A binder for this site on bacterial thioredoxin has to cover a chemically mixed surface. A tryptophan, a methionine and other nonpolar side chains lie among glutamines, serines and arginines. Covering nonpolar groups is generally favorable, but covering a polar group costs it contact with water, a loss that a hydrogen bond or salt bridge can repay.

The target sequence is: MSANVTDVTDATFDTQVLKSDVPVLVDFWAEWCGPCKALAPHVHAVADEHAGKLKVVKLDIQTNQRSAMGNRVSSIPTLIVFKGGREVARQTGAAGGLQAIRRLVSSHV

The starting minibinder, 79 residues long, is: EEKISLREAVRILRRRAREIKKEEPDEDKFMARANKLGLRLLARLLKDEDDEDASEKGKEFWSVYMHVIIELLEEDEND

The predicted pose of the binder on its target:
């Protein structure tokens, strides 16, 4: 577990993600999702690689449905990069592992 | 609670979510109650499932849940 990946909720999404001063990678997941759990170590690795330059958070779609619905997350895993209060990149699925996540965030950090 | 099939979970969801929508005109209260319903149904659906089956059933139920809730919210906008 990386200290650089924190939880967000519907109550904190606006302040922690949309109003962040740095780009934010959001990992949309659920406990029952095998591919989500397989992707988690890669998300933690990316968080460690960009500490201070990228905020990385995770959001449980089961208990945070407003954020999931508002961002049109109907399949998981889904990773979304937010910058300046808007979505700038998105990946659905776990394909490509760590390198895919690195590419997803690289032009926005 | 007793384990249910995906078909049964969807049937209960559609019926109960509509009932909740009628009972709760406040959108926030509707969504809170619908969420509790969805979590209870999901727990029953995934009971005693191994990780692979739970992941597949969870994905299917979540997709249906999202569509049902969105559909009910859109009906309110047409009133």
């Amino acid at each position: 577990m990386s200290a650089n990946v924190t939880d967000v909720t519907d109550a904190t999404f606006d302040t922690q993600v949309l109003k962040s001063d740095v780009p934010v990678l959001v990992d949309f997941w659920a406990e029952w999702c095998g591919p989500c759990k397989a992707l988690a170590p890669h998300v933690h690795a990316v968080a460690d690689e960009h500490a201070g330059k990228l905020k990385v958070v995770k959001l449980d779609i089961q208990t945070n449905q407003r954020s999931a619905m508002g961002n049109r997350v109907s399949s998981i895993p889904t990773l979304i990069v937010f910058k300046g209060g808007r979505e700038v990149a998105r990946q659905t699925g776990a394909a490509g592992g760590l390198q895919a996540i690195r590419r997803l965030v690289s032009s926005h950090v | 609670e007793e384990k249910i099939s995906l078909r049964e979970a969807v049937r209960i969801l559609r019926r109960r979510a509509r009932e909740i929508k009628k009972e709760e005109p406040d959108e926030d209260k509707f969504m809170a109650r619908a969420n509790k319903l969805g979590l209870r149904l999901l727990a029953r659906l995934l009971k005693d499932e191994d990780d692979e089956d739970a992941s597949e059933k969870g994905k299917e139920f979540w997709s249906v849940y999202m569509h049902v809730i969105i559909e009910l919210l859109e009906e309110d906008e047409n009133d």

The binder meets the target through its second and third helices. Each variant is compared with the baseline, the best design so far, and its mutations are carried forward only if it improves on that design. All structures and effects described here are computed predictions, plausible but unverified by measurement.

Owing to M to L at position 31, the complex is predicted to stay about as stable as before. In the second helix, methionine packs against the target's R66, whereas leucine leans on the target's M69. One nonpolar contact seems to substitute for another, and the baseline keeps methionine.

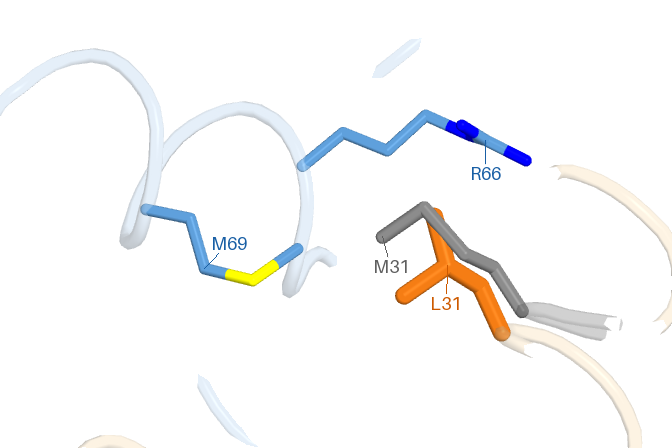
M to L at binder position 31, with the old side chain in gray, the new one in orange, and the target's R66 and M69 in blue. Each close-up shows one of several predicted models, with close polar atoms joined by dashes; the text follows the consensus of the predictions, so the two can differ.

Our model estimates that L to R at position 46, together with A to R at position 54, diminishes binding. Position 46, in the second helix, rests on the target's W32 with either residue, while position 54, in the third, only grazes it. Two added charges near that ring may be costly, but this variant cannot separate their effects.

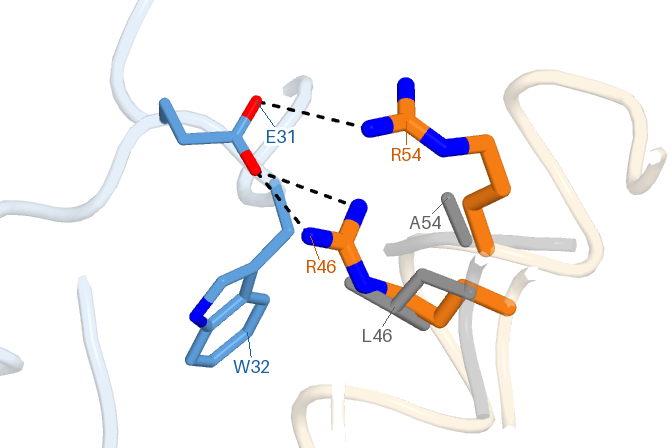
L to R at position 46 and A to R at position 54, with the target's E31 and W32.

As a result of Y to I at position 65, much of the predicted affinity is lost. This third-helix tyrosine hydrogen bonds to the target's Q65 and packs against both that residue and M69. Isoleucine is shorter and has no hydroxyl, so it probably cannot do both jobs. The model finds no reliable placement for the variant.

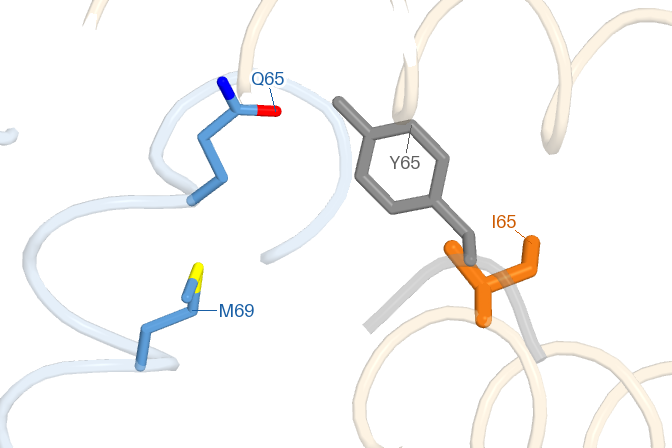
Y to I at position 65, with the target's Q65 and M69.

Introducing L to R at position 42 is expected to leave binding about the same. Like leucine, arginine packs from the second helix against the target's W32 and Q62, and it adds a hydrogen bond to Q62. That bond may only repay the cost of partly burying a charge. Leucine stays.

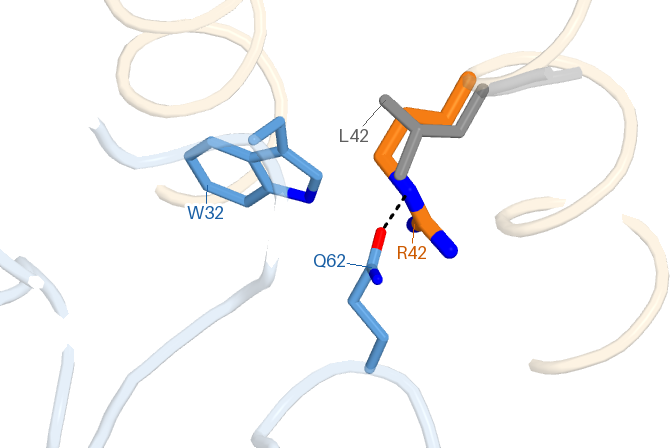
L to R at position 42, with the target's W32 and Q62.

As for A to M at position 54, the modelled binder ends up binding about as well as before. Methionine lies against the target's W32, which alanine hardly reaches. An added contact need not be a useful one, perhaps because a flexible side chain gives up freedom to make it.

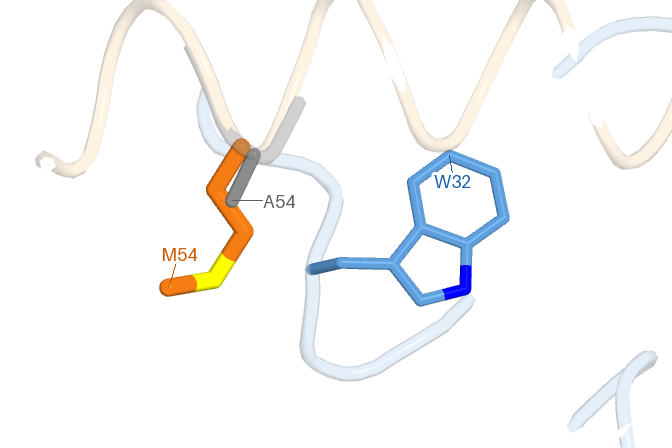
A to M at position 54, with the target's W32.

When you put K to W at position 59 into the binder, predicted affinity holds. This third-helix lysine packs on the target's W32. Tryptophan instead lies against the target's S75 and I76 and hydrogen bonds to the I76 backbone. The exchange brings no net gain, so the baseline is unchanged.

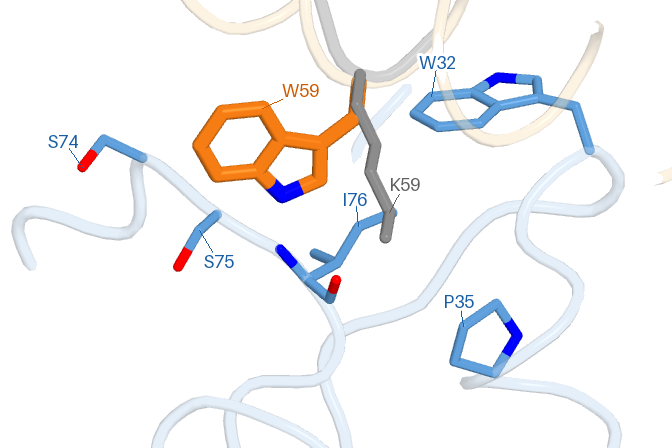
K to W at position 59, with the target's W32, P35, S74, S75 and I76.

Owing to D to A at position 28 and N to L at position 35, the modelled complex weakens. In the baseline, these second-helix residues form a salt bridge with the target's R66 and pack on its Q65, respectively. Both mutations replace a polar group with hydrocarbon, and either could be responsible. The variant's pose is too uncertain to show new contacts.

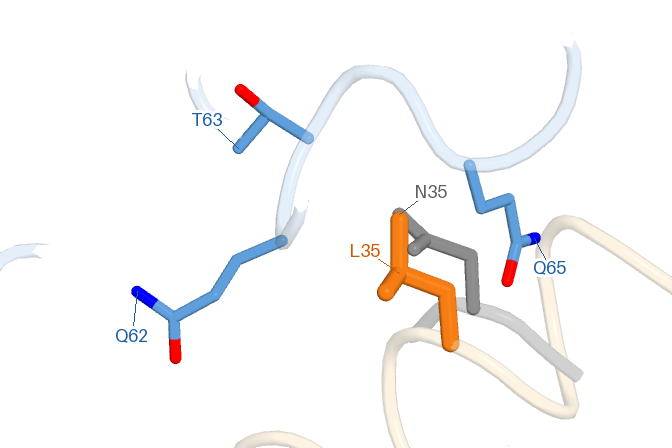
N to L at position 35, with the target's Q62, T63 and Q65.

Our model estimates that N to T at position 35, combined with G to T at position 58, greatly diminishes binding. Again there is no trustworthy pose. Threonine branches close to the backbone, which might disturb the fit against the target's Q65 or crowd its W32, a residue that the third-helix glycine only brushes. Neither mutation can be singled out.

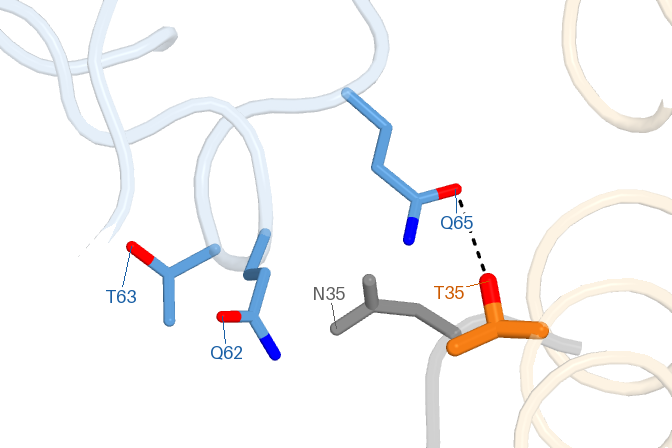
N to T at position 35, with the target's Q62, T63 and Q65.

As a result of L to H at position 46, some predicted affinity is lost. Histidine still touches the target's W32, so the contacts alone do not explain the decline. A plausible reading is that its flat, polar ring suits this spot less well than an aliphatic side chain.

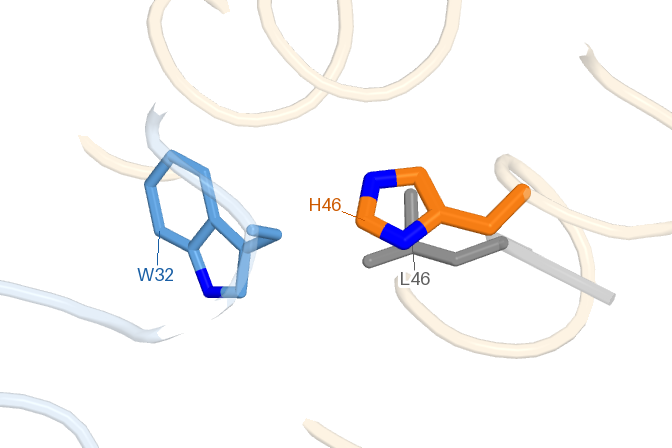
L to H at position 46, with the target's W32.

Introducing E to Y at position 27 along with L to F at position 46 is expected to lower binding sharply. The second-helix glutamate has little contact with the target's R66 here, though its charge complements the arginine. Phenylalanine is nonpolar but bulkier than the leucine against the target's W32. Lost charge or poor fit could each matter, and no dependable pose emerges to decide between them.

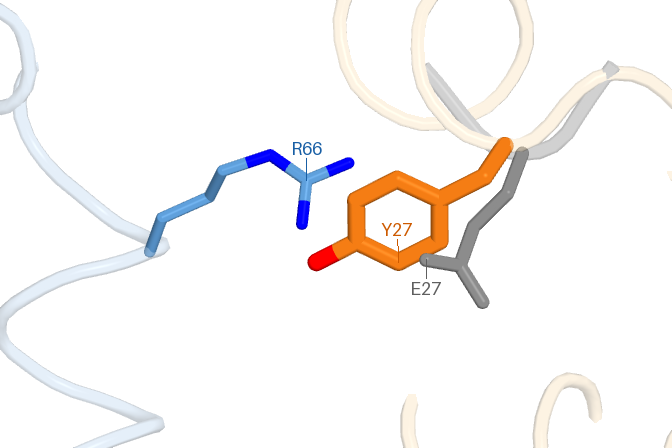
E to Y at position 27, with the variant laid onto the earlier design's pose and the target's R66 drawn.

As for K to G at position 59, the binder ends up binding better in the prediction. Glycine gives up nearly all of lysine's contact with the target's W32. Elsewhere, the binder's W62 gains packing on the target's Q62, and the binder's M66 on the target's A68. Removing the side chain may let the third helix settle more favorably, although the tolerance of tryptophan argues against simple crowding. This variant becomes the baseline.

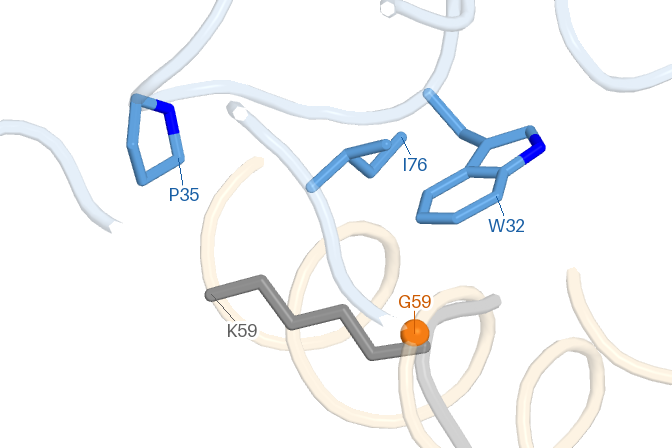
K to G at position 59, with the target's W32, P35 and I76.

When you put N to L at position 35 into this baseline, predicted affinity falls steeply. Here asparagine packs on the target's Q65 and also hydrogen bonds to the backbone of the target's Q62. Leucine keeps only the packing. A purely nonpolar side chain is probably a poor match for these polar surroundings.

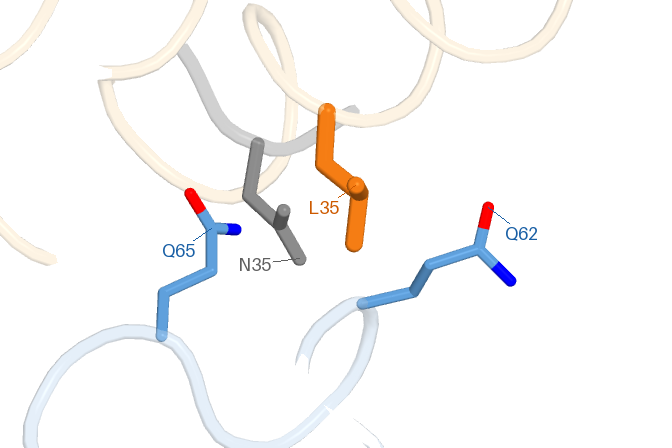
N to L at position 35, with the target's Q62 and Q65.

Owing to L to R at position 46, now on its own, the modelled complex weakens greatly. Arginine remains against the target's W32, while the binder's W62 loses its packing on the target's Q62. Taken with the histidine result, this suggests that position 46 needs leucine's shape and nonpolar surface.

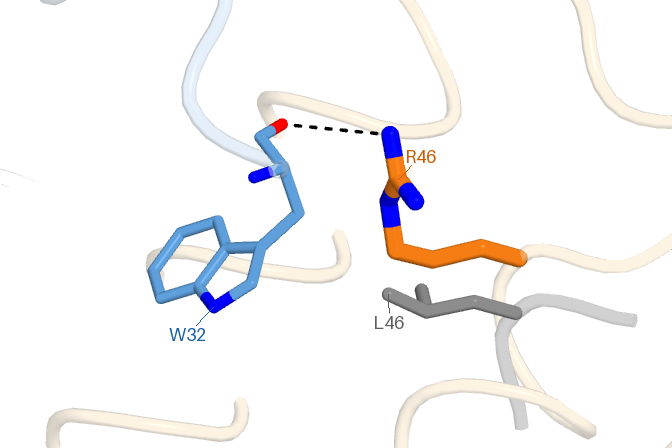
L to R at position 46, with the target's W32.

Our model estimates that N to E at position 35 boosts binding. Glutamate packs on the target's Q65 but, like leucine, lacks the bond to the target's Q62 backbone, so that bond is apparently dispensable. The binder's W62 trades contact with the target's Q62 for packing on Q65 and A68 and a hydrogen bond to the V73 backbone. The binder's M31 and M66 each lose a contact. A longer polar side chain seems to allow better seating of the tryptophan, and E35 joins the baseline.

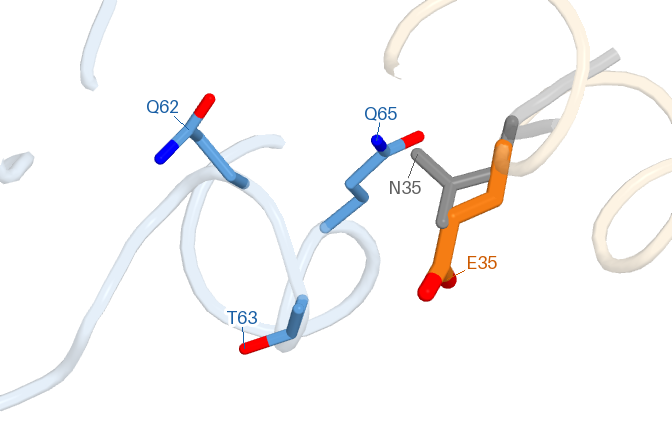
N to E at position 35, with the target's Q62, T63 and Q65.

As a result of E to D at position 35 and M to L at position 66, a large part of the predicted affinity is lost. Aspartate keeps the packing on the target's Q65 and adds a hydrogen bond to it. In the third helix, methionine spans the target's M69, R72, V73 and S74, whereas leucine reaches only M69 and S74. The binder's W62 and Y65 also lose contact with the target's S74 and M69, respectively. Reduced reach at position 66 is a reasonable suspect, but the two mutations are not tested separately.

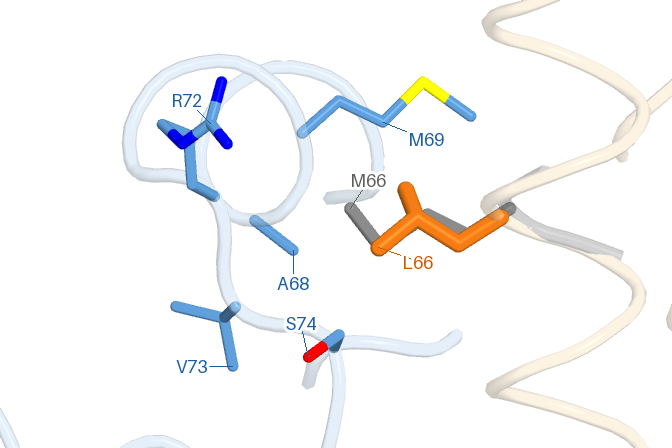
M to L at position 66, with the target's A68, M69, R72, V73 and S74.

Introducing W to S at position 62 is expected to lower binding drastically. This third-helix tryptophan packs against the target's W32, I61, Q65, A68 and S74, while its ring NH can supply the bond to the V73 backbone. Serine retains only the W32 contact. The binder's M66 picks up the target's I61, but this apparently cannot replace the large ring, and the binder's Y65 loses the target's M69.

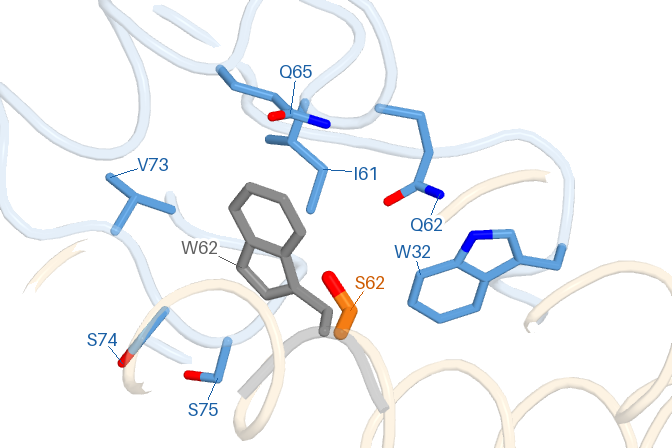
W to S at position 62, with the target's W32, I61, Q62, Q65, V73, S74 and S75.

As for G to Y at position 38, paired with S to N at position 55, the modelled binder ends up binding better. In the second helix, tyrosine packs on the target's Q62 where glycine has no lasting contact, and the binder's L39 gives up its own contact there. In the third helix, asparagine exchanges serine's bond to the target's G34 backbone for packing on the target's P35. Either change could supply the gain, and both enter the baseline.

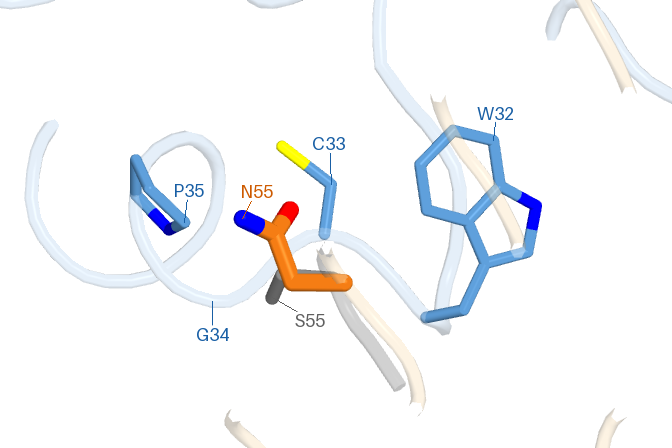
S to N at position 55, with the target's W32, C33, G34 and P35.

When you put L to F at position 39 into the binder, predicted affinity holds. Phenylalanine packs on the target's Q62 and T63, which leucine now only skims, and the binder's Y38 gains a hydrogen bond to Q62. Further coverage of this polar patch seems to add little, so leucine is retained.

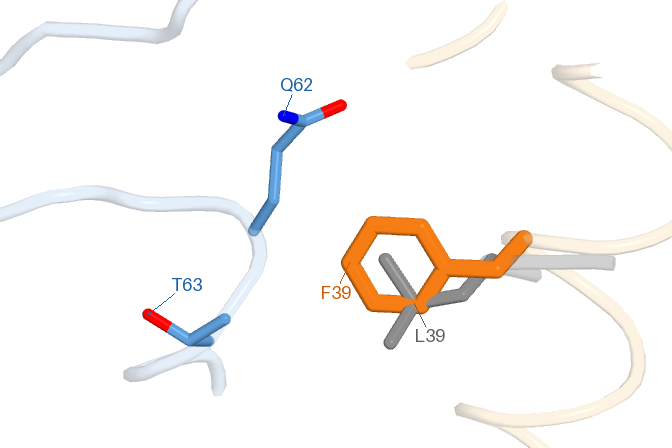
L to F at position 39, with the target's Q62 and T63.

Owing to Y to K at position 65, the predicted complex weakens severely. Lysine keeps a hydrogen bond to the target's Q65 but loses the packing on Q65 and M69. The binder's M31 gains contacts with both, yet its E27 loses a salt bridge to the target's R66, and its W62 loses the target's Q65 and V73. Since neither isoleucine nor lysine substitutes well, the broad aromatic ring probably matters, and the hydrogen bond alone is not enough.

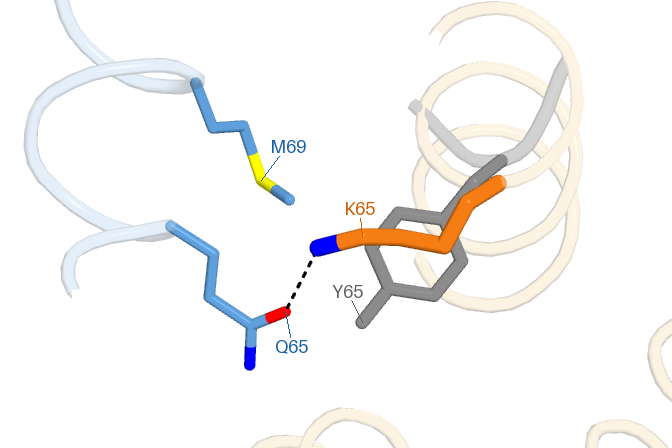
Y to K at position 65, with the target's Q65 and M69.

The best design overall carries N to E at position 35, G to Y at position 38, S to N at position 55 and K to G at position 59. Its interface is modelled with confidence, and it is predicted to bind far better than the starting design.

Its sequence is: EEKISLREAVRILRRRAREIKKEEPDEDKFMARAEKLYLRLLARLLKDEDDEDANEKGGEFWSVYMHVIIELLEEDEND

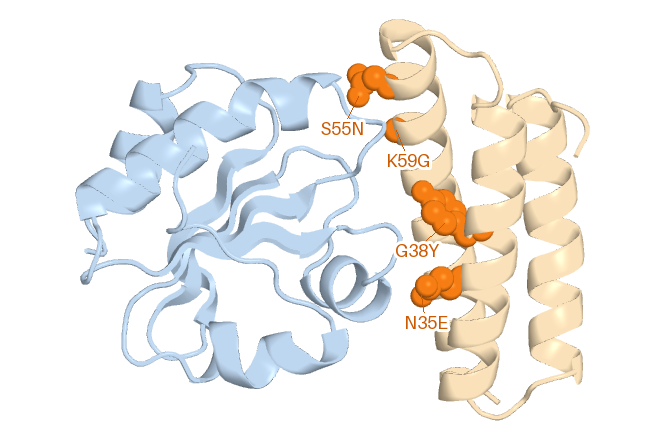
The whole final complex, with the target in pale blue, the binder in pale orange, and the side chains that differ from the start as orange spheres.

For this target, the predictions favor an interface built around two aromatic residues on the binder's third helix. Tryptophan at position 62 spans the surface from the target's W32 to its V73 backbone, and tyrosine at position 65 covers the target's Q65 and M69. Beside them, the binder's M66 and I69 also pack on M69, with weaker evidence that position 66 needs methionine's reach.

On the second helix, the predictions favor leucine at position 46 against the target's W32 and glutamate at position 35 against its Q65. The binder's E27 and D28 pair with the target's R66, though neither is tested alone. Glycine is preferred at position 59, and Y38 and N55 are supported as a pair. Positions 31, 39, 42 and 54 tolerate the single mutations tried, without predicted benefit.

The changes to avoid, according to the model, are shrinking position 62, removing the ring at position 65, placing arginine or histidine at position 46, and putting leucine at position 35.